Binder design at the edge of a Rieske protein: a round-by-round walk

The target here is a Rieske (2Fe-2S) protein from Alicyclobacillus, or possibly one domain of it. Rieske proteins hold an iron-sulfur cluster with two cysteines and two histidines. The site poses a mixed chemical problem. Strands offer greasy leucine and methionine side chains right beside acidic ones, and the loops around them bring proline, cysteine, histidine and asparagine. A binder has to cover the greasy parts without leaving the charged parts unanswered.

Everything below, structures and outcomes alike, is computed; nothing has been measured in an assay, and whether any of these designs really binds is unknown.

Target sequence: MPCWVECLAFDHVQSQGLCAVCVDGRDIVLAAVGDQVFALDNRCSHADCALSEGMMDGYAILCPCHGSEFDLRTGEVLNPPAKRPVATYRTKVEDGRVWVQSDRAGHEEGTA

Starting binder sequence: MAWVRALSRSEQRRLYREVERRIMEKRAIIRRYGGSRKYISEEFFREFRELVAIYAELKKLLA

Predicted structure:
Amino acid sequence: MPCWVECLAFDHVQSQGLCAVCVDGRDIVLAAVGDQVFALDNRCSHADCALSEGMMDGYAILCPCHGSEFDLRTGEVLNPPAKRPVATYRTKVEDGRVWVQSDRAGHEEGTA
Amino acid sequence: MAWVRALSRSEQRRLYREVERRIMEKRAIIRRYGGSRKYISEEFFREFRELVAIYAELKKLLA
């Protein structure tokens, strides 16, 4: 059963670019690109580093430790040394707030 | 990072562009060698982490 968890104000995430949040005990990074927001595991799959302490370039998020890159939209590796993707989570912006789906819905969007 | 915050806005903008440039150079090297520790030293990655930390601080200050 998907459960939506209210997180941060969208304007706040936009101004910061990357924000760490805890959603049902999971360390998650929120990333804003224009009017879009993405949610991924905050832990790099290469080493135990926080992606929220990194940087973005377009739809790429760069891990600060060794420069592994992941696609914000899919969690797939865009640049080594990481070899495994990071999990993604569904998001929505409603009433100026970012919501994250706590049920690890980082798979393809199958429903509306 | 106190020293970054103490810079003038003009100095912060100049540093931001320089740090970004250095990050992009290191990024290209990481990509070229697959992040391999055979070719890329610990010092290189230490420098990379520091540059990213400075960049992140400046991005917040200049936002």

The starting binder is a 63-residue minibinder that meets the target with its second and third helices. In the model, helix 2 places Ile23 against target Met55, Arg27 beside target Asp57, Leu62 and Glu69, and Arg31 at target Asn79. Helix 3 adds Phe45, Phe48, Arg49, Val52 and Tyr55, which run along the target's loops and back to Met55. In each round, one or two edits are made to the current lead, and the result is compared with that lead.

1. Q: Characterise the binding outcome of Arg27 to Ser together with Tyr55 to Leu.
A: Predicted binding is badly impaired, so the starting design stays the current lead. Arg27, on helix 2, forms salt bridges with target Asp57 and Glu69 and lies against Leu62. Tyr55, on helix 3, covers target Met55. With both edits in place, the model no longer places either new side chain reliably. A likely reason is that serine is too short and has no charge to answer the two acids, but the edits came together, so the share of each is unknown.

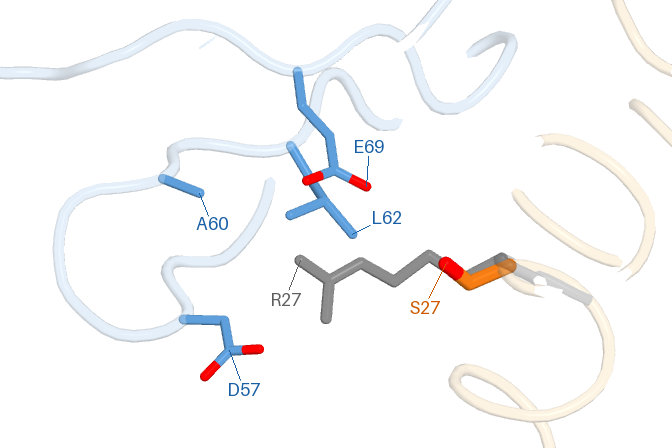
Close-up of the binder edit Arg27 to Ser, laid onto the earlier design's pose, with target residues Asp57, Ala60, Leu62 and Glu69. The close-ups each come from a single predicted structure, whose polar contacts are dashed; a bond that most other predictions lack is treated as absent in the text.

2. Q: Explain what Arg31 to Tyr does to the binding of the binder.
A: It is predicted to impair binding, and the lead is unchanged. Arg31 sits further along helix 2, where it touches target Asn79 and hydrogen-bonds to it. Tyrosine keeps the touch but not the hydrogen bond. It also lacks arginine's positive charge, which probably matters on a surface with acids close by.

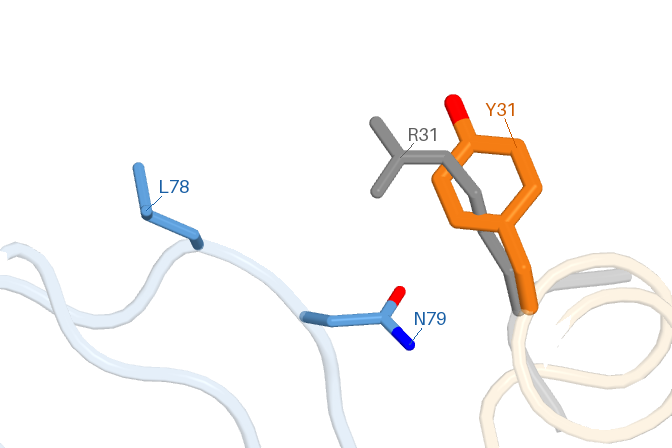
Close-up of the binder edit Arg31 to Tyr, with target residues Leu78 and Asn79.

3. Q: Claim: the Arg49 to Pro variant and the current lead bind the target about equally. True or false?
A: False; the variant is predicted to bind far worse, and the lead holds. Arg49 lies on helix 3 against target Pro64 and Cys65. Proline still reaches both, and the neighbouring Phe48 even picks up target His66, so the contacts alone don't explain the drop. The probable cause lies within the binder: proline fits poorly inside a helix, and this helix carries much of the interface.

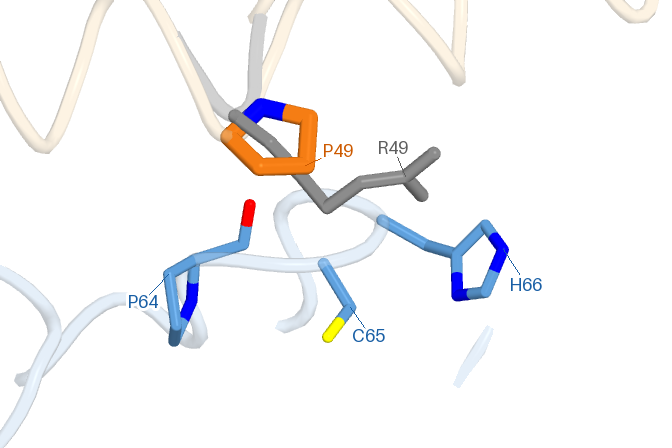
Close-up of the binder edit Arg49 to Pro, with target residues Pro64, Cys65 and His66.

4. Q: Characterise the binding outcome of Arg27 to Trp.
A: Impaired binding, by the prediction, and the lead stays put. This edit tests position 27 alone. Tryptophan touches more of the target than arginine did, reaching Met55, Met56, Asp57, Leu62 and Glu69, with a hydrogen bond to Glu69. What it can't supply is a positive charge, so both of Arg27's salt bridges go. Arg31 swings over to pair with target Asp57, giving up Asn79 as it does so. The extra surface apparently doesn't make up for the lost charge.

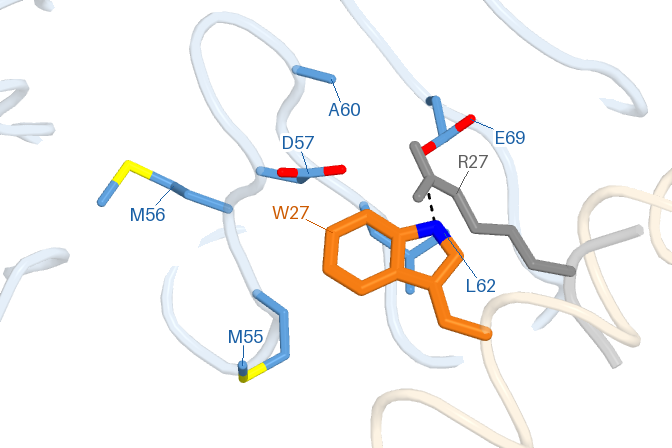
Close-up of the binder edit Arg27 to Trp, with target residues Met55, Met56, Asp57, Ala60, Leu62 and Glu69.

5. Q: Explain what Lys60 to Leu does to the binding of the binder.
A: It is expected to impair binding severely, so the edit is not kept. Lys60 is near the end of helix 3 and makes only light contact with target Gln16. Leucine sits more firmly against that same residue, yet the design falls far behind. One plausible reason is that a greasy side chain replaces a charged one beside a polar partner, though so small a change in contacts doesn't fully account for so large a loss.

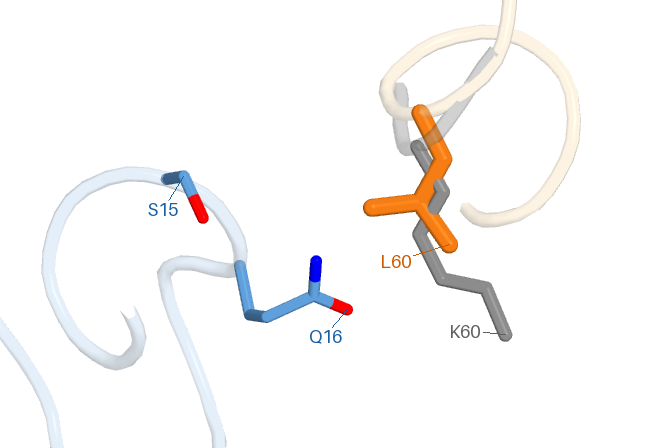
Close-up of the binder edit Lys60 to Leu, with target residues Ser15 and Gln16.

6. Q: Claim: the Val52 to Ala variant and the current lead bind the target about equally. True or false?
A: False; the variant is modelled as a much weaker binder, and the lead remains. Val52, in the middle of helix 3, rests on target Gly54 and Pro64. Alanine is smaller, and the model finds no dependable placement for it at the interface. The likely reason is size: alanine has too little greasy surface to fill the space beside that proline.

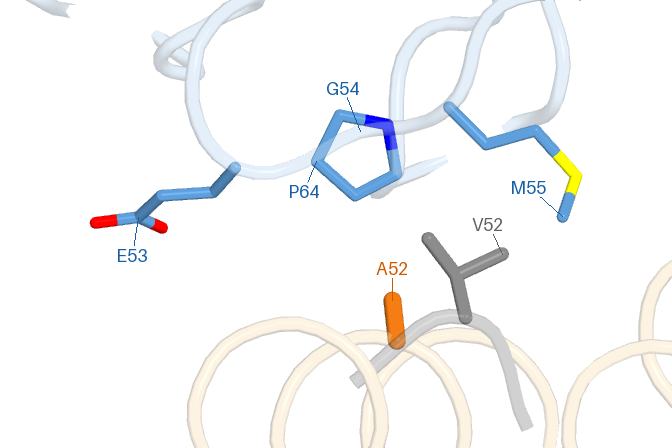
Close-up of the binder edit Val52 to Ala, with target residues Glu53, Gly54, Met55 and Pro64.

7. Q: Characterise the binding outcome of Arg31 to Gln.
A: Strongly impaired binding, as computed, and the lead is not replaced. Glutamine remains polar and fairly long. It still touches target Asn79, and it gains a hydrogen bond to target Glu69 in place of arginine's bond to Asn79. Elsewhere, Arg49 loses its contact with target Pro64. As with tyrosine in round 2, the missing feature is the positive charge, which may be what this position chiefly provides.

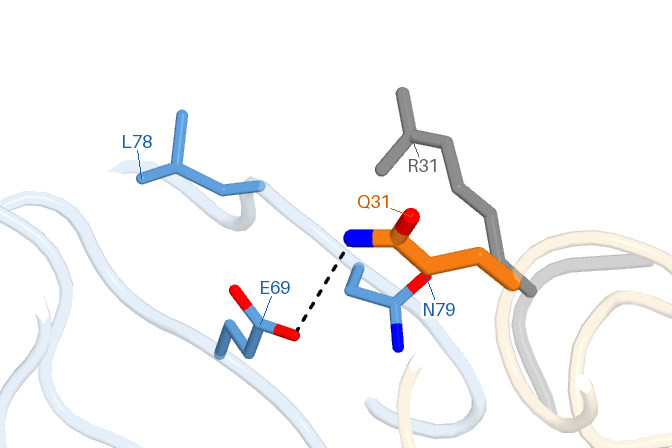
Close-up of the binder edit Arg31 to Gln, with target residues Glu69, Leu78 and Asn79.

8. Q: Explain what Phe45 to Trp does to the binding of the binder.
A: It is predicted to impair binding by a wide margin, leaving the lead as it was. Phe45, on helix 3, lies against target His66, and tryptophan does the same. The differences are around it: Phe48 gains target Leu62, Cys65 and His66, while Arg27 loses Leu62 and Arg49 loses Pro64. Both side chains are aromatic, so the added bulk is the likelier problem, perhaps by shifting its neighbours.

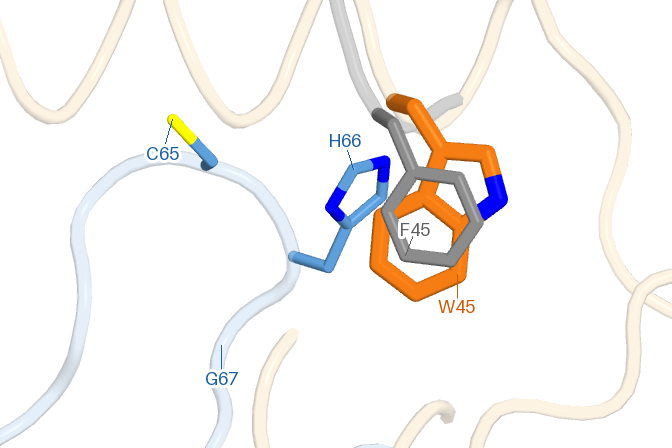
Close-up of the binder edit Phe45 to Trp, with target residues Cys65, His66 and Gly67.

9. Q: Claim: the variant carrying Arg31 to His and Gly34 to Met binds the target about as well as the current lead. True or false?
A: False; the variant is predicted to bind worse, and neither edit is carried forward. Histidine at position 31 keeps both the touch and the hydrogen bond to target Asn79. Methionine at position 34, in the loop after helix 2, settles against target Pro80 and Pro81, which glycine only grazed. Arg49 again loses Pro64, while Phe48 gains Leu62. Histidine is a less dependable positive charge than arginine, which may explain the loss, but the paired edits can't be separated.

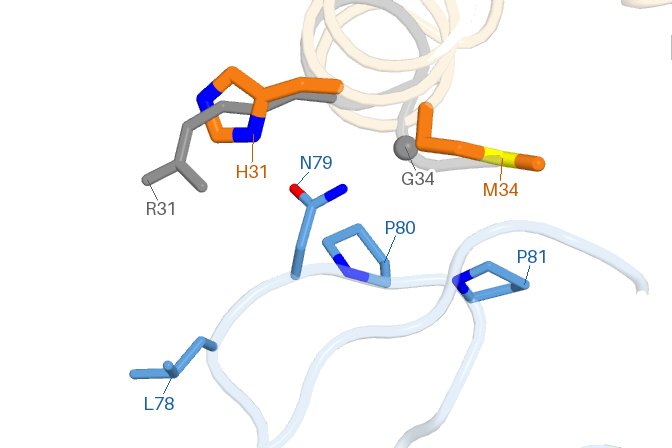
Close-up of the binder edits Arg31 to His and Gly34 to Met, with target residues Leu78, Asn79, Pro80 and Pro81.

10. Q: Characterise the binding outcome of Arg37 to His.
A: Improved binding, by the prediction, so this variant becomes the current lead. Position 37 is in the loop between helices 2 and 3, and both the old and the new side chain make only slight contact with target His66. The visible changes are elsewhere: Phe48 now reaches target Leu62, and Arg31 gives up its hydrogen bond to Asn79. The contacts don't clearly explain the gain.

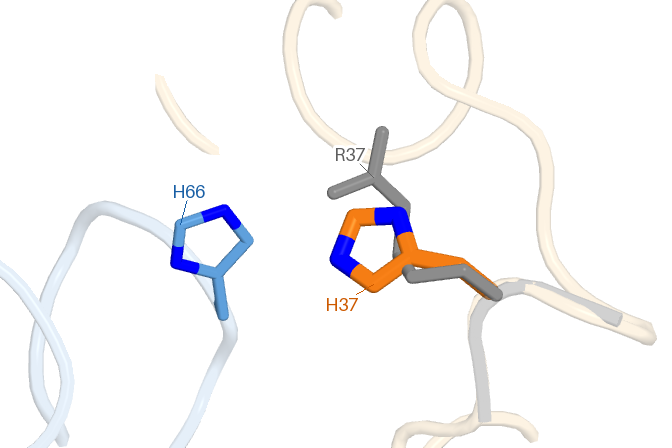
Close-up of the binder edit Arg37 to His, with target residue His66.

11. Q: Explain what Ile30 to Val together with Arg31 to Phe does to the binding of the binder.
A: The pair is predicted to impair binding severely, and the round 10 design stays in the lead. In that lead, Arg31 forms a salt bridge with target Glu69 and lies against Asn79. Phenylalanine keeps only the Asn79 contact, although Arg27 now touches Glu69. Ile30 and its valine replacement both make light contact with the nearby loops. Loss of the charge at position 31 is the likelier cause, but the valine edit was not tested alone.

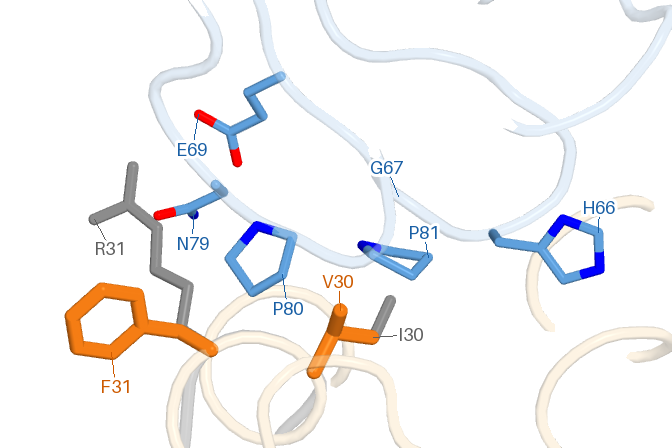
Close-up of the binder edits Ile30 to Val and Arg31 to Phe, with target residues His66, Gly67, Glu69, Asn79, Pro80 and Pro81.

12. Q: Claim: the Ala63 to Asn variant and the current lead bind the target about equally. True or false?
A: True; the two are predicted to bind about equally, and the lead is kept. Ala63 is the binder's last residue and only brushes target Ser15 and Gln16. Asparagine's side chain adds a hydrogen bond to the backbone of Ser15. At a loose chain end, one new polar contact probably counts for little.

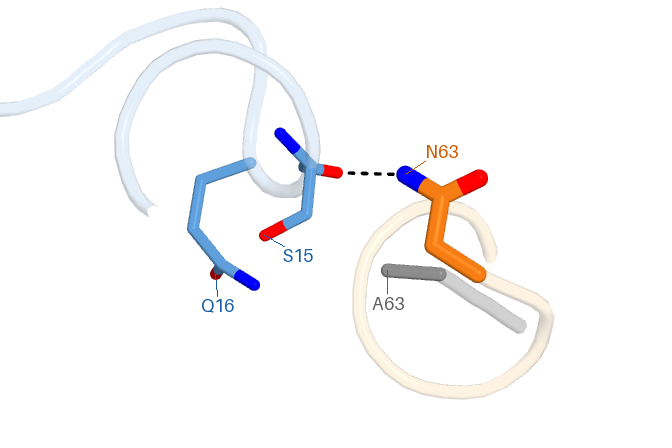
Close-up of the binder edit Ala63 to Asn, with target residues Ser15 and Gln16.

13. Q: Characterise the binding outcome of Phe48 to Gln.
A: Greatly impaired binding, as modelled, so the lead stands. Phe48, on helix 3, fits against target Leu62, Pro64 and Gly67. Glutamine only skims the same three residues, and the hydrogen bond that Arg31 regains with target Asn79 doesn't rescue the design. The inference is simple: a polar side chain is a poor match for a leucine and a proline that a greasy aromatic ring had covered.

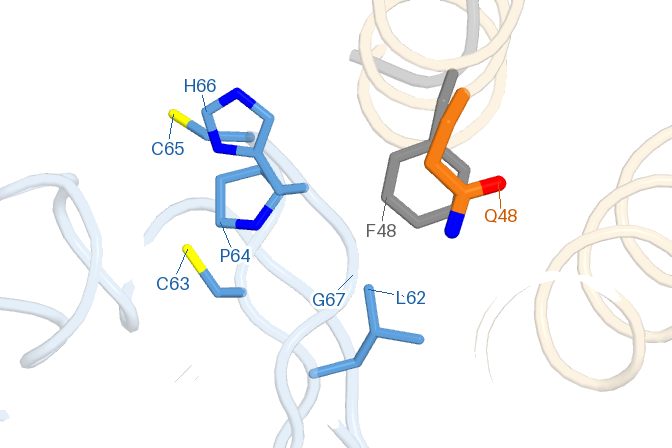
Close-up of the binder edit Phe48 to Gln, with target residues Leu62, Cys63, Pro64, Cys65, His66 and Gly67.

14. Q: Explain what Val52 to Met together with Lys59 to Arg does to the binding of the binder.
A: The pair is predicted to enhance binding, and the doubly edited design becomes the current lead. Methionine at position 52 keeps valine's contacts with target Gly54 and Pro64 and extends to Met55. Arginine at position 59, near the end of helix 3, reaches target Leu18, where lysine made only faint contact with Gln16 and Gly17. Nearby, Lys60 forms a salt bridge with target Glu53, Ala56 touches that same residue, and Phe48 adds Cys65. Longer side chains at both positions may explain the gain, but the edits came together and neither can take the credit alone.

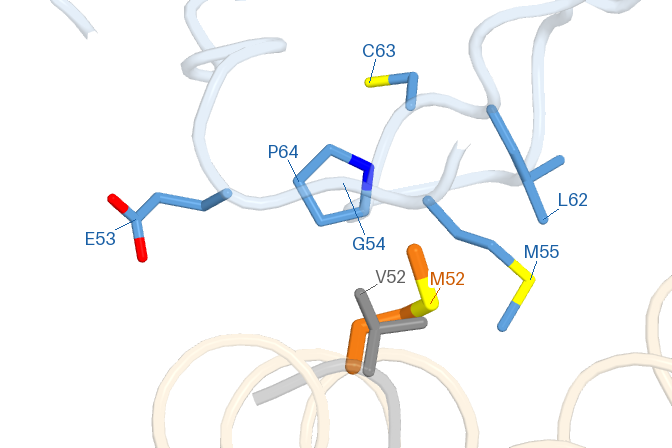
Close-up of the binder edit Val52 to Met, with target residues Glu53, Gly54, Met55, Leu62, Cys63 and Pro64.

15. Q: Claim: the variant carrying Glu20 to Asp and Arg27 to Glu binds the target about as well as the current lead. True or false?
A: False; the variant is predicted to bind far worse, and the round 14 design remains the lead. Glu20, early in helix 2, lies against target Met55, while Arg27 still pairs with target Asp57 and Glu69. After the edits, neither new side chain has a trustworthy position in the model. Glutamate puts a negative charge where two acids wait, so repulsion is the likely reason, though the shorter aspartate at position 20 may contribute.

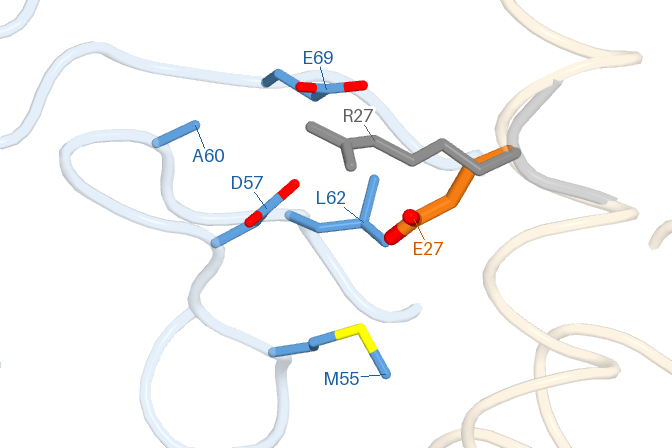
Close-up of the binder edit Arg27 to Glu, laid onto the earlier design's pose, with target residues Met55, Asp57, Ala60, Leu62 and Glu69.

16. Q: Characterise the binding outcome of Gly34 to Asn.
A: Essentially unchanged binding, according to the prediction, so the lead is kept. Gly34, in the loop after helix 2, just grazes target Pro80. Asparagine makes a fuller contact with it, but a polar side chain probably gains little from a proline.

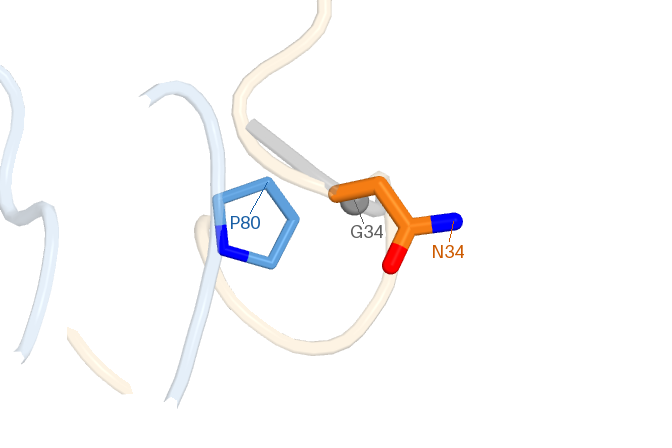
Close-up of the binder edit Gly34 to Asn, with target residue Pro80.

The best design overall is therefore the one from round 14. It differs from the start by three edits, Arg37 to His, Val52 to Met and Lys59 to Arg, and it is predicted to bind far better than the starting design.

Final binder sequence: MAWVRALSRSEQRRLYREVERRIMEKRAIIRRYGGSHKYISEEFFREFRELMAIYAELRKLLA

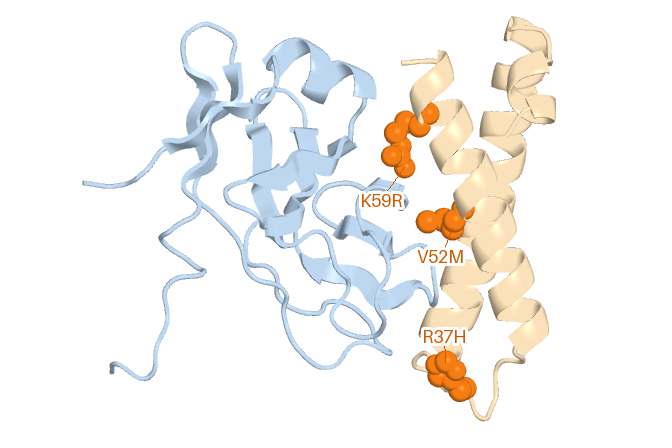
The whole final complex, with the target in pale blue, the binder in pale orange and the side chains that differ from the start as orange spheres.

What does this target want from a binder? The predictions favor positive charge on helix 2, facing target Asp57 and Glu69. At position 27, arginine outranks tryptophan, and it also outranks serine and glutamate, though each of those came with a second edit. At position 31, arginine outranks tyrosine and glutamine tested alone, and histidine and phenylalanine tested in pairs. Holding on to Asn79 is not enough there, since every one of those replacements still touches it.

Helix 3 is favored as the greasy side of the interface. Position 48 wants a large hydrophobic side chain such as phenylalanine over Leu62 and Pro64, not a polar one. Position 45 favors phenylalanine against His66, with tryptophan apparently too much. Position 52 needs more bulk than alanine, and methionine looks promising, although it arrived together with Arg59. Position 60 favors lysine over leucine, and in the final model that lysine pairs with target Glu53. Proline is best kept out of position 49.

Around Met55, the final model relies on Glu20, Ile23, Met52 and Tyr55, but Ile23 was never varied, and Glu20 and Tyr55 were changed only alongside Arg27. The edges look more forgiving: asparagine at position 34 or 63 makes little difference. Histidine at position 37 is favored for reasons the contacts don't show. The broader lesson is that more contact is not always better. Several edits kept or added contacts and still lost ground, most clearly where they removed a charge that the target's acids could use.